# Substitutions in a minibinder against endoribonuclease YbeY

Target, YbeY from Rhizobiales bacterium UBA3134: MKPRPRRRPAGLQVEIMIDASGWGGLDDIEGLVEGAARAALHACGRPDTGEISVLLTDDQRLRALNLRYRNKDASTNVLSFAAATLPAAQTASQGVCGDIALAFGTIASEAAGEDKAIADHLRHLVIHGTLHLAGYDHENAADADAMEAIEITALASLGIANPYLVSHSESEA

Starting binder, 79 residues: MARRSLDLDEFSAEAFERFAEFGLDEEFFERFAERVEEVRELLRRTSDERRRDAIIARFLFALDRFLLRLEQQRARRRR

The site on the target includes strand residues M17, L55, F81 and D99, a helical stretch carrying L65, R68 and Y69, and loop residues such as A83 and T85. The binder lays its third helix across this surface, with further contacts from its first helix and the loop before it. All structures and binding effects here are computed, and none has been tested experimentally.

Each variant is compared with the baseline, the best design up to that point. Substitutions always refer to the binder.

## A62G

With A62G, computed binding goes up. Position 62 lies in helix 3, but neither alanine nor glycine makes a consistent contact with the target there. Glycine usually destabilizes a helix, and the contacts do not explain the gain. A62G enters the baseline.

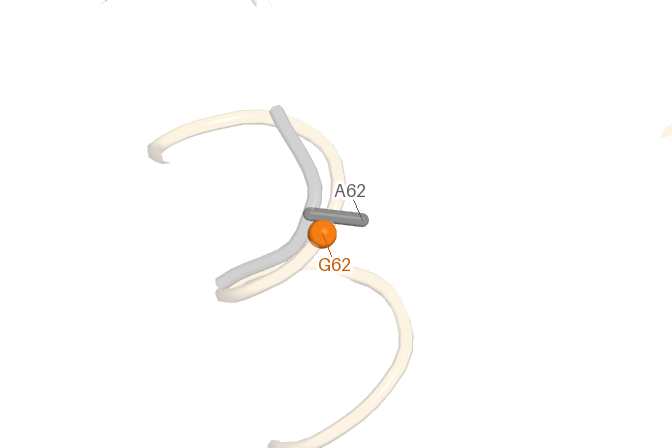
A62G, with no target residue near enough to draw; close-ups show the old side chain in gray, the new one in orange and target residues in blue. These views use one predicted model apiece and draw its polar contacts as dashes; the text counts only contacts that most of the models share.

## A57G

A57G is expected to be a much weaker binder. The alanine, in helix 3, nestles against the target's Y69 and F81, whereas glycine only grazes them. The backbone of binder L60 also loses its hydrogen bond to Y69. The methyl group probably fills a small space between the two rings and helps seat the helix. A57 stays.

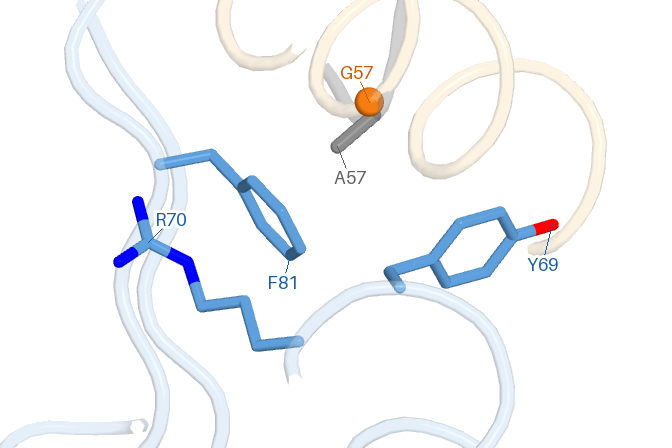
A57G with target Y69, R70 and F81.

## R58S

Computed binding falls sharply with R58S. In helix 3, the arginine lies along target F81, A83 and G98 and forms a salt bridge with D99. Serine still touches F81 and hydrogen-bonds to the backbone of A82, but gives up the rest. Elsewhere, binder L42 gains contact with target A84, while binder Q72 loses its hydrogen bond to the backbone of target I18. Serine is probably too short to cover this patch, and it is not kept.

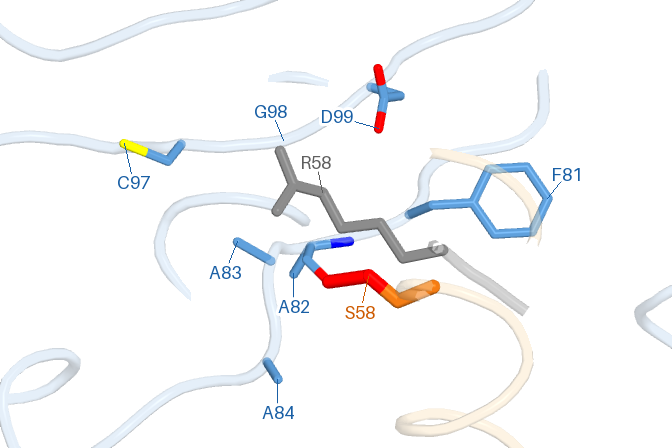
R58S with target F81, A82, A83, G98 and D99.

## S5P

S5P leaves computed binding about the same. Position 5 is in the binder's opening loop, where neither residue maintains contact with the target. Proline restricts the backbone, apparently to little effect here, and the baseline keeps serine.

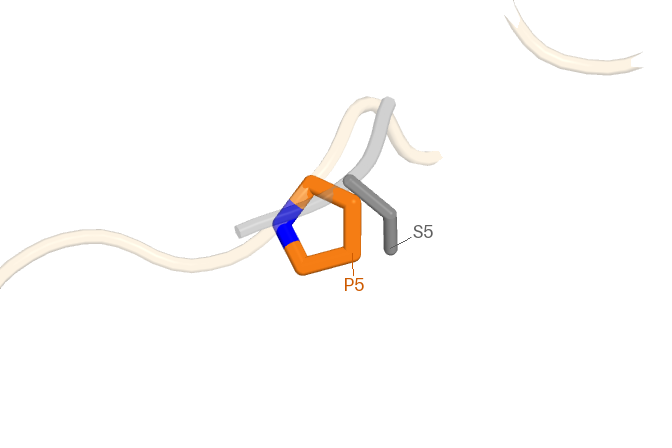
S5P, with no target residue close enough to be shown.

## R58M + F61H + Q72M

This combination is computed to be strongly unfavorable, and the variant cannot be placed reliably on the target. All three positions are in helix 3. In the baseline, R58 pairs with target D99, F61 sits among L55, L65, F81 and D99, and Q72 bonds to the I18 backbone. Methionine cannot reproduce either polar interaction, and histidine is smaller and more polar than phenylalanine. Any of these could contribute, and none is carried forward.

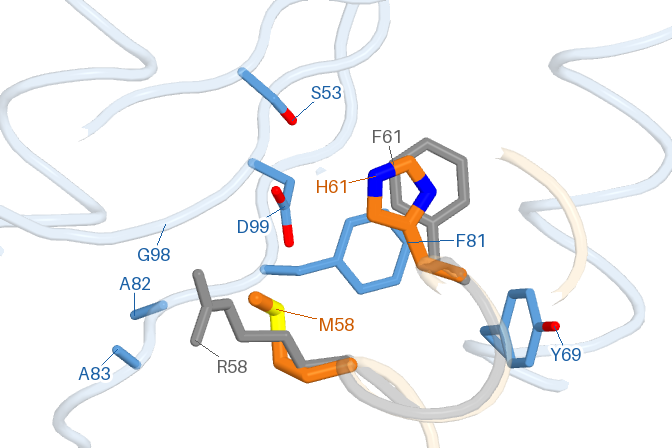
F61H and R58M near target Y69, F81, A83 and D99, with the variant laid onto the earlier design's pose.

## L6I + R31W + Q72V

Together, these are expected to make a far weaker binder. In the opening loop, isoleucine touches target Y69 just as leucine does. Position 31, in helix 2, has no lasting target contact before or after. Valine at 72 loses the hydrogen bond to I18 and finds no new partner, although binder R65 gains contact with target S53. That lost bond is a plausible cause, but the three effects cannot be separated. The baseline stands.

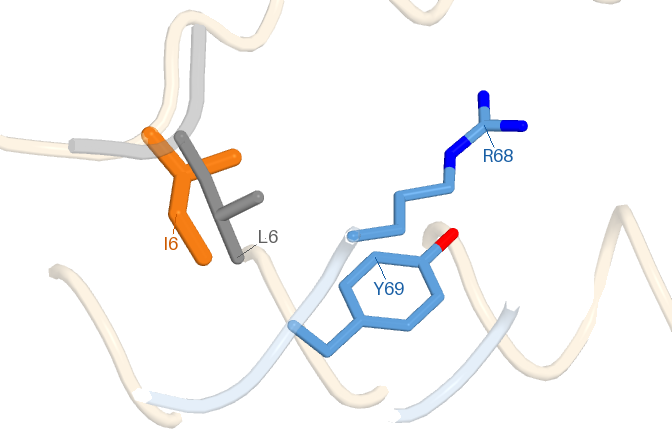
L6I with target R68 and Y69.

## A54E

A54E is computed to be highly unfavorable. The alanine, in helix 3, only brushes target T85. Glutamate forms a salt bridge with target R70, and binder F61 adds a contact with target A101, so the contacts alone do not account for the loss. Possibly a long, charged side chain costs more to accommodate here than the bridge repays. Alanine is retained.

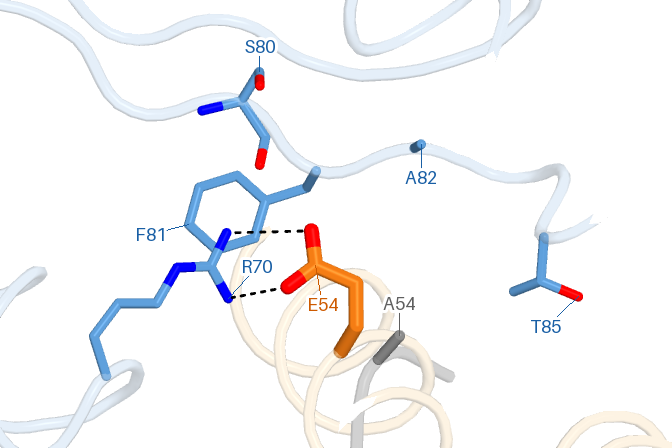
A54E with target R70, F81, A82 and T85.

## F11I + A57W + L68F

Computed binding drops steeply, and no dependable bound arrangement emerges. In the baseline, F11 in helix 1 rests against target R68, A57 meets Y69 and F81, and L68 in helix 3 touches M17 and D19. Tryptophan may overfill the space that alanine occupies, but the branched isoleucine or the bulkier phenylalanine could also be responsible. All three are dropped.

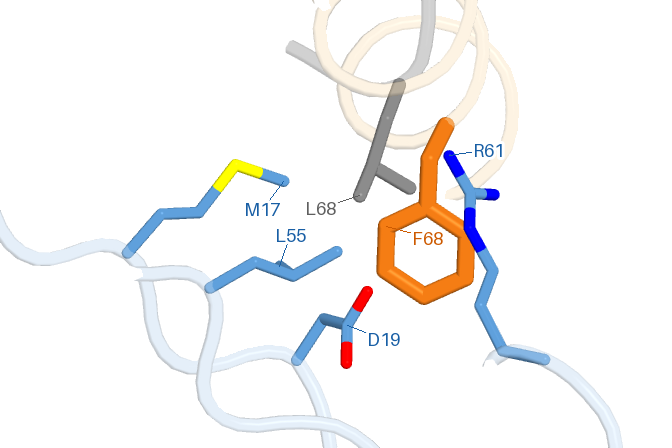
L68F with target M17, D19, L55 and R61.

## A54K + L60M + Q72E

This variant is expected to bind much more weakly, and its position on the target is uncertain. All three substitutions fall in helix 3. Lysine puts a long, charged side chain where alanine skims target T85. Methionine replaces a leucine that leans on Y69 and bonds to it through the backbone. Glutamate lacks the amide hydrogens that Q72 can offer the I18 backbone. Their separate effects are unknown, and the baseline is unchanged.

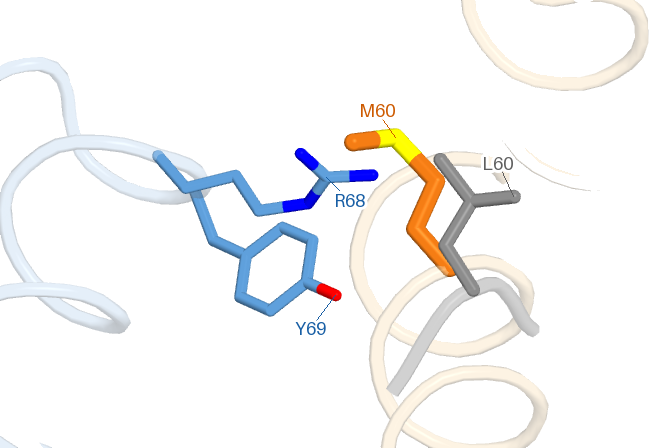
L60M with target R68 and Y69.

## F61V

On its own, F61V sends computed binding far down. The phenylalanine ring reaches from helix 3 to target L55, L65, F81 and D99, and with valine the model finds no convincing way to dock the binder. Valine is hydrophobic too, but much shorter and less suited to a helix. This largely nonpolar patch appears to need a large hydrophobic group, so F61 remains.

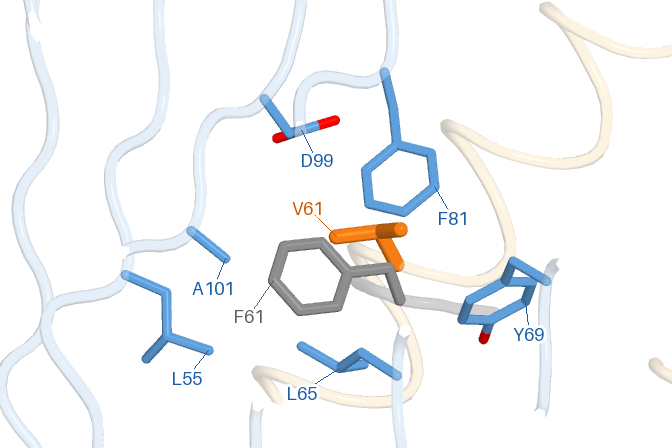
F61V with target L55, L65, Y69, F81, D99 and A101.

## F11M

F11M is expected to be a stronger binder. Both side chains extend from helix 1 to target R68, and the variant gains a hydrogen bond from the backbone of binder F61 to target Y69. The flexible methionine may fit alongside the arginine more easily, letting helix 3 settle against Y69. F11M joins A62G in the baseline.

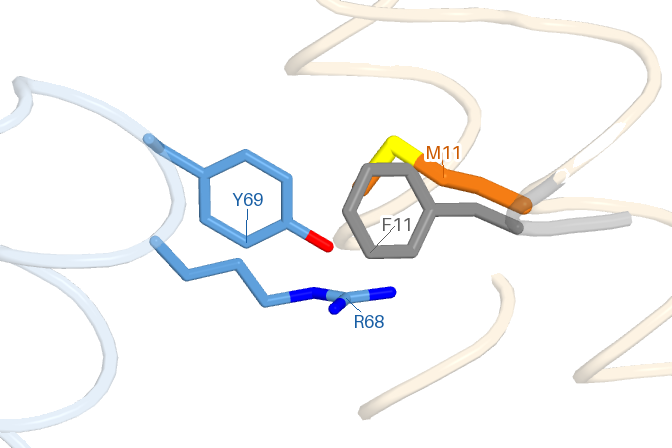
F11M with target R68 and Y69.

## A57G + R58Q + D64F

These three are computed to be very unfavorable, leaving the binding mode unresolved. In helix 3, glycine removes the methyl group beside target Y69 and F81, and glutamine removes the charge that pairs with D99. Phenylalanine can supply neither D64's salt bridge to target R68 nor its hydrogen bond to Y69. Since A57G alone is already costly, the result says little about the other two. None is adopted.

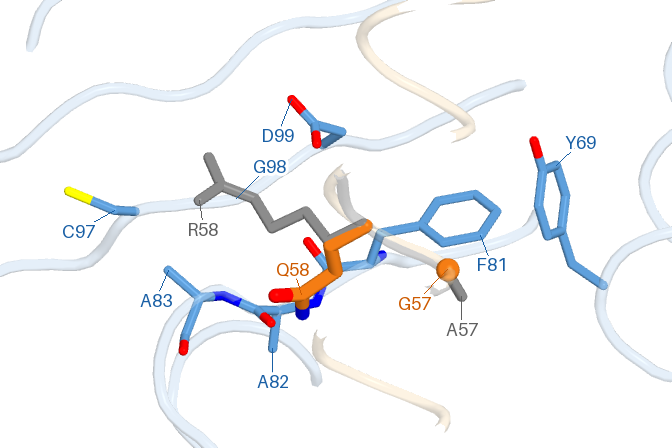
R58Q and A57G near target Y69, F81, A83 and D99, with the variant superimposed on the earlier design's pose.

## L42E + R58F + Q72H

Computed binding goes up with this set. Position 42, in helix 2, makes no regular target contact as either leucine or glutamate. Phenylalanine at 58 gives up the salt bridge to target D99, but keeps F81, A83 and G98 and adds A82. Binder R65, which also pairs with D99, now lies against it. Histidine at 72 trades the I18 bond for contact with target M17 and D19, including a hydrogen bond to D19.

The gain cannot be assigned to one substitution, but it shows that neither the charge at 58 nor the I18 bond is indispensable in the model. All three enter the baseline.

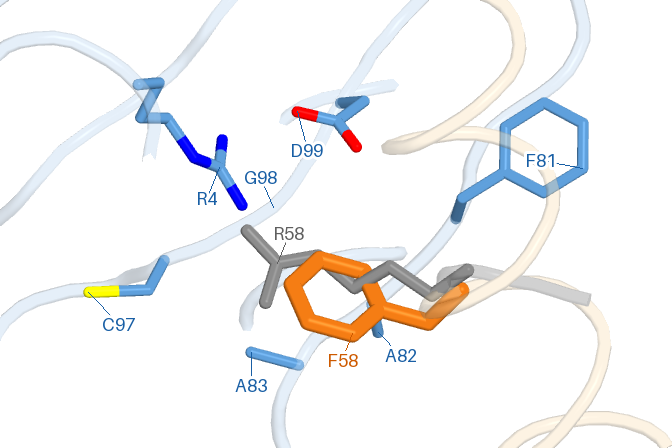
R58F with target F81, A82, A83, G98 and D99.

## F58Q

F58Q is expected to be a far weaker binder. The ring covers target F81, A82, A83 and G98, and with glutamine in its place the complex has no well-defined arrangement. Together with R58S, this suggests that the patch needs broad side-chain coverage, which phenylalanine or arginine provides and the smaller polar residues do not. F58 is kept.

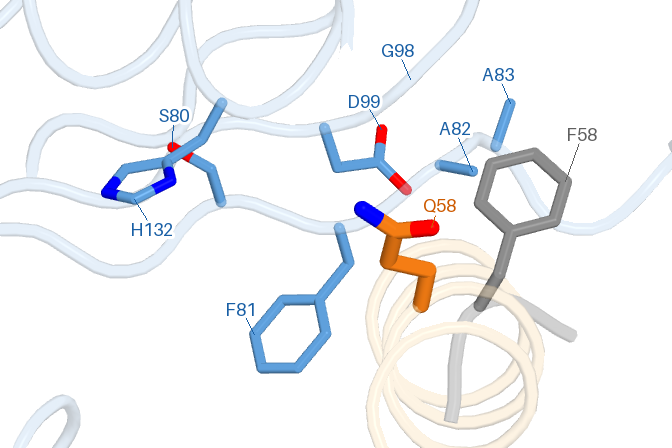
F58Q with target F81, A82, A83, G98 and D99.

## A57G + F58Q + R65M

Computed binding goes down by a wide margin, and the binder shifts on the target. G57 scarcely reaches target Y69, and Q58 retains only F81. In the same helix, M65 touches L55 and D99 but loses arginine's salt bridge to D99 and hydrogen bond to S53. Binder R50 also parts from target E139, L60 loses its bond to Y69, and F61 leaves L55. A57G and F58Q are each damaging alone, so the role of R65M is unclear. The baseline holds.

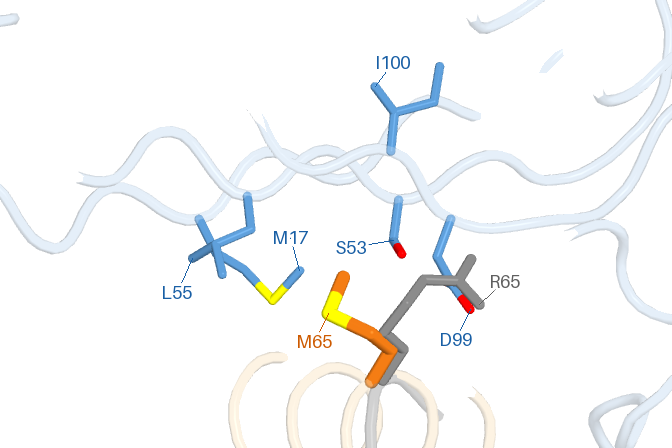
R65M with target M17, S53, L55 and D99, with the old binder laid onto the new pose.

## The resulting design

The best design overall carries F11M + L42E + R58F + A62G + Q72H. It is expected to be a much stronger binder than the starting design, and its interface is predicted with confidence.

Final binder: MARRSLDLDEMSAEAFERFAEFGLDEEFFERFAERVEEVREELRRTSDERRRDAIIAFFLFGLDRFLLRLEHQRARRRR

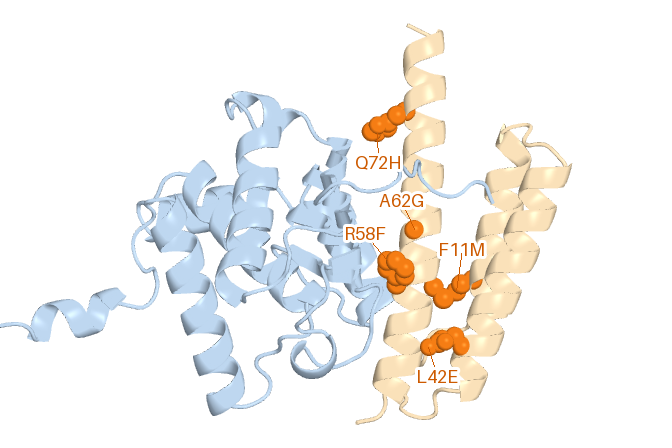
The whole final complex, with the target in pale blue, the binder in pale orange and side chains that differ from the start as orange spheres.

## What this target wants from a binder

The predictions favor a helix with three closely spaced anchors. These are a small alanine at 57 against target Y69 and F81, a broad side chain such as phenylalanine at 58 over F81 to A83 and G98, and a large hydrophobic ring at 61 against L55, L65 and F81. From helix 1, methionine at 11 is preferred to phenylalanine beside target R68.

The favored design surrounds this core with complementary charges: binder E14 and D64 pair with target R68, R65 with D99, R69 with E15, and R50 with E139. Binder L60 and L68 add hydrophobic contact, and H72 bonds to target D19. None of these is tested alone, so their individual importance is less certain. Glycine at 62 is favored for reasons the contacts do not reveal.

The predictions argue against glycine at 57, serine or glutamine at 58, valine at 61 and glutamate at 54. In these models, a new hydrogen bond or salt bridge does not guarantee a gain, and close coverage around target Y69 and F81 appears to matter more.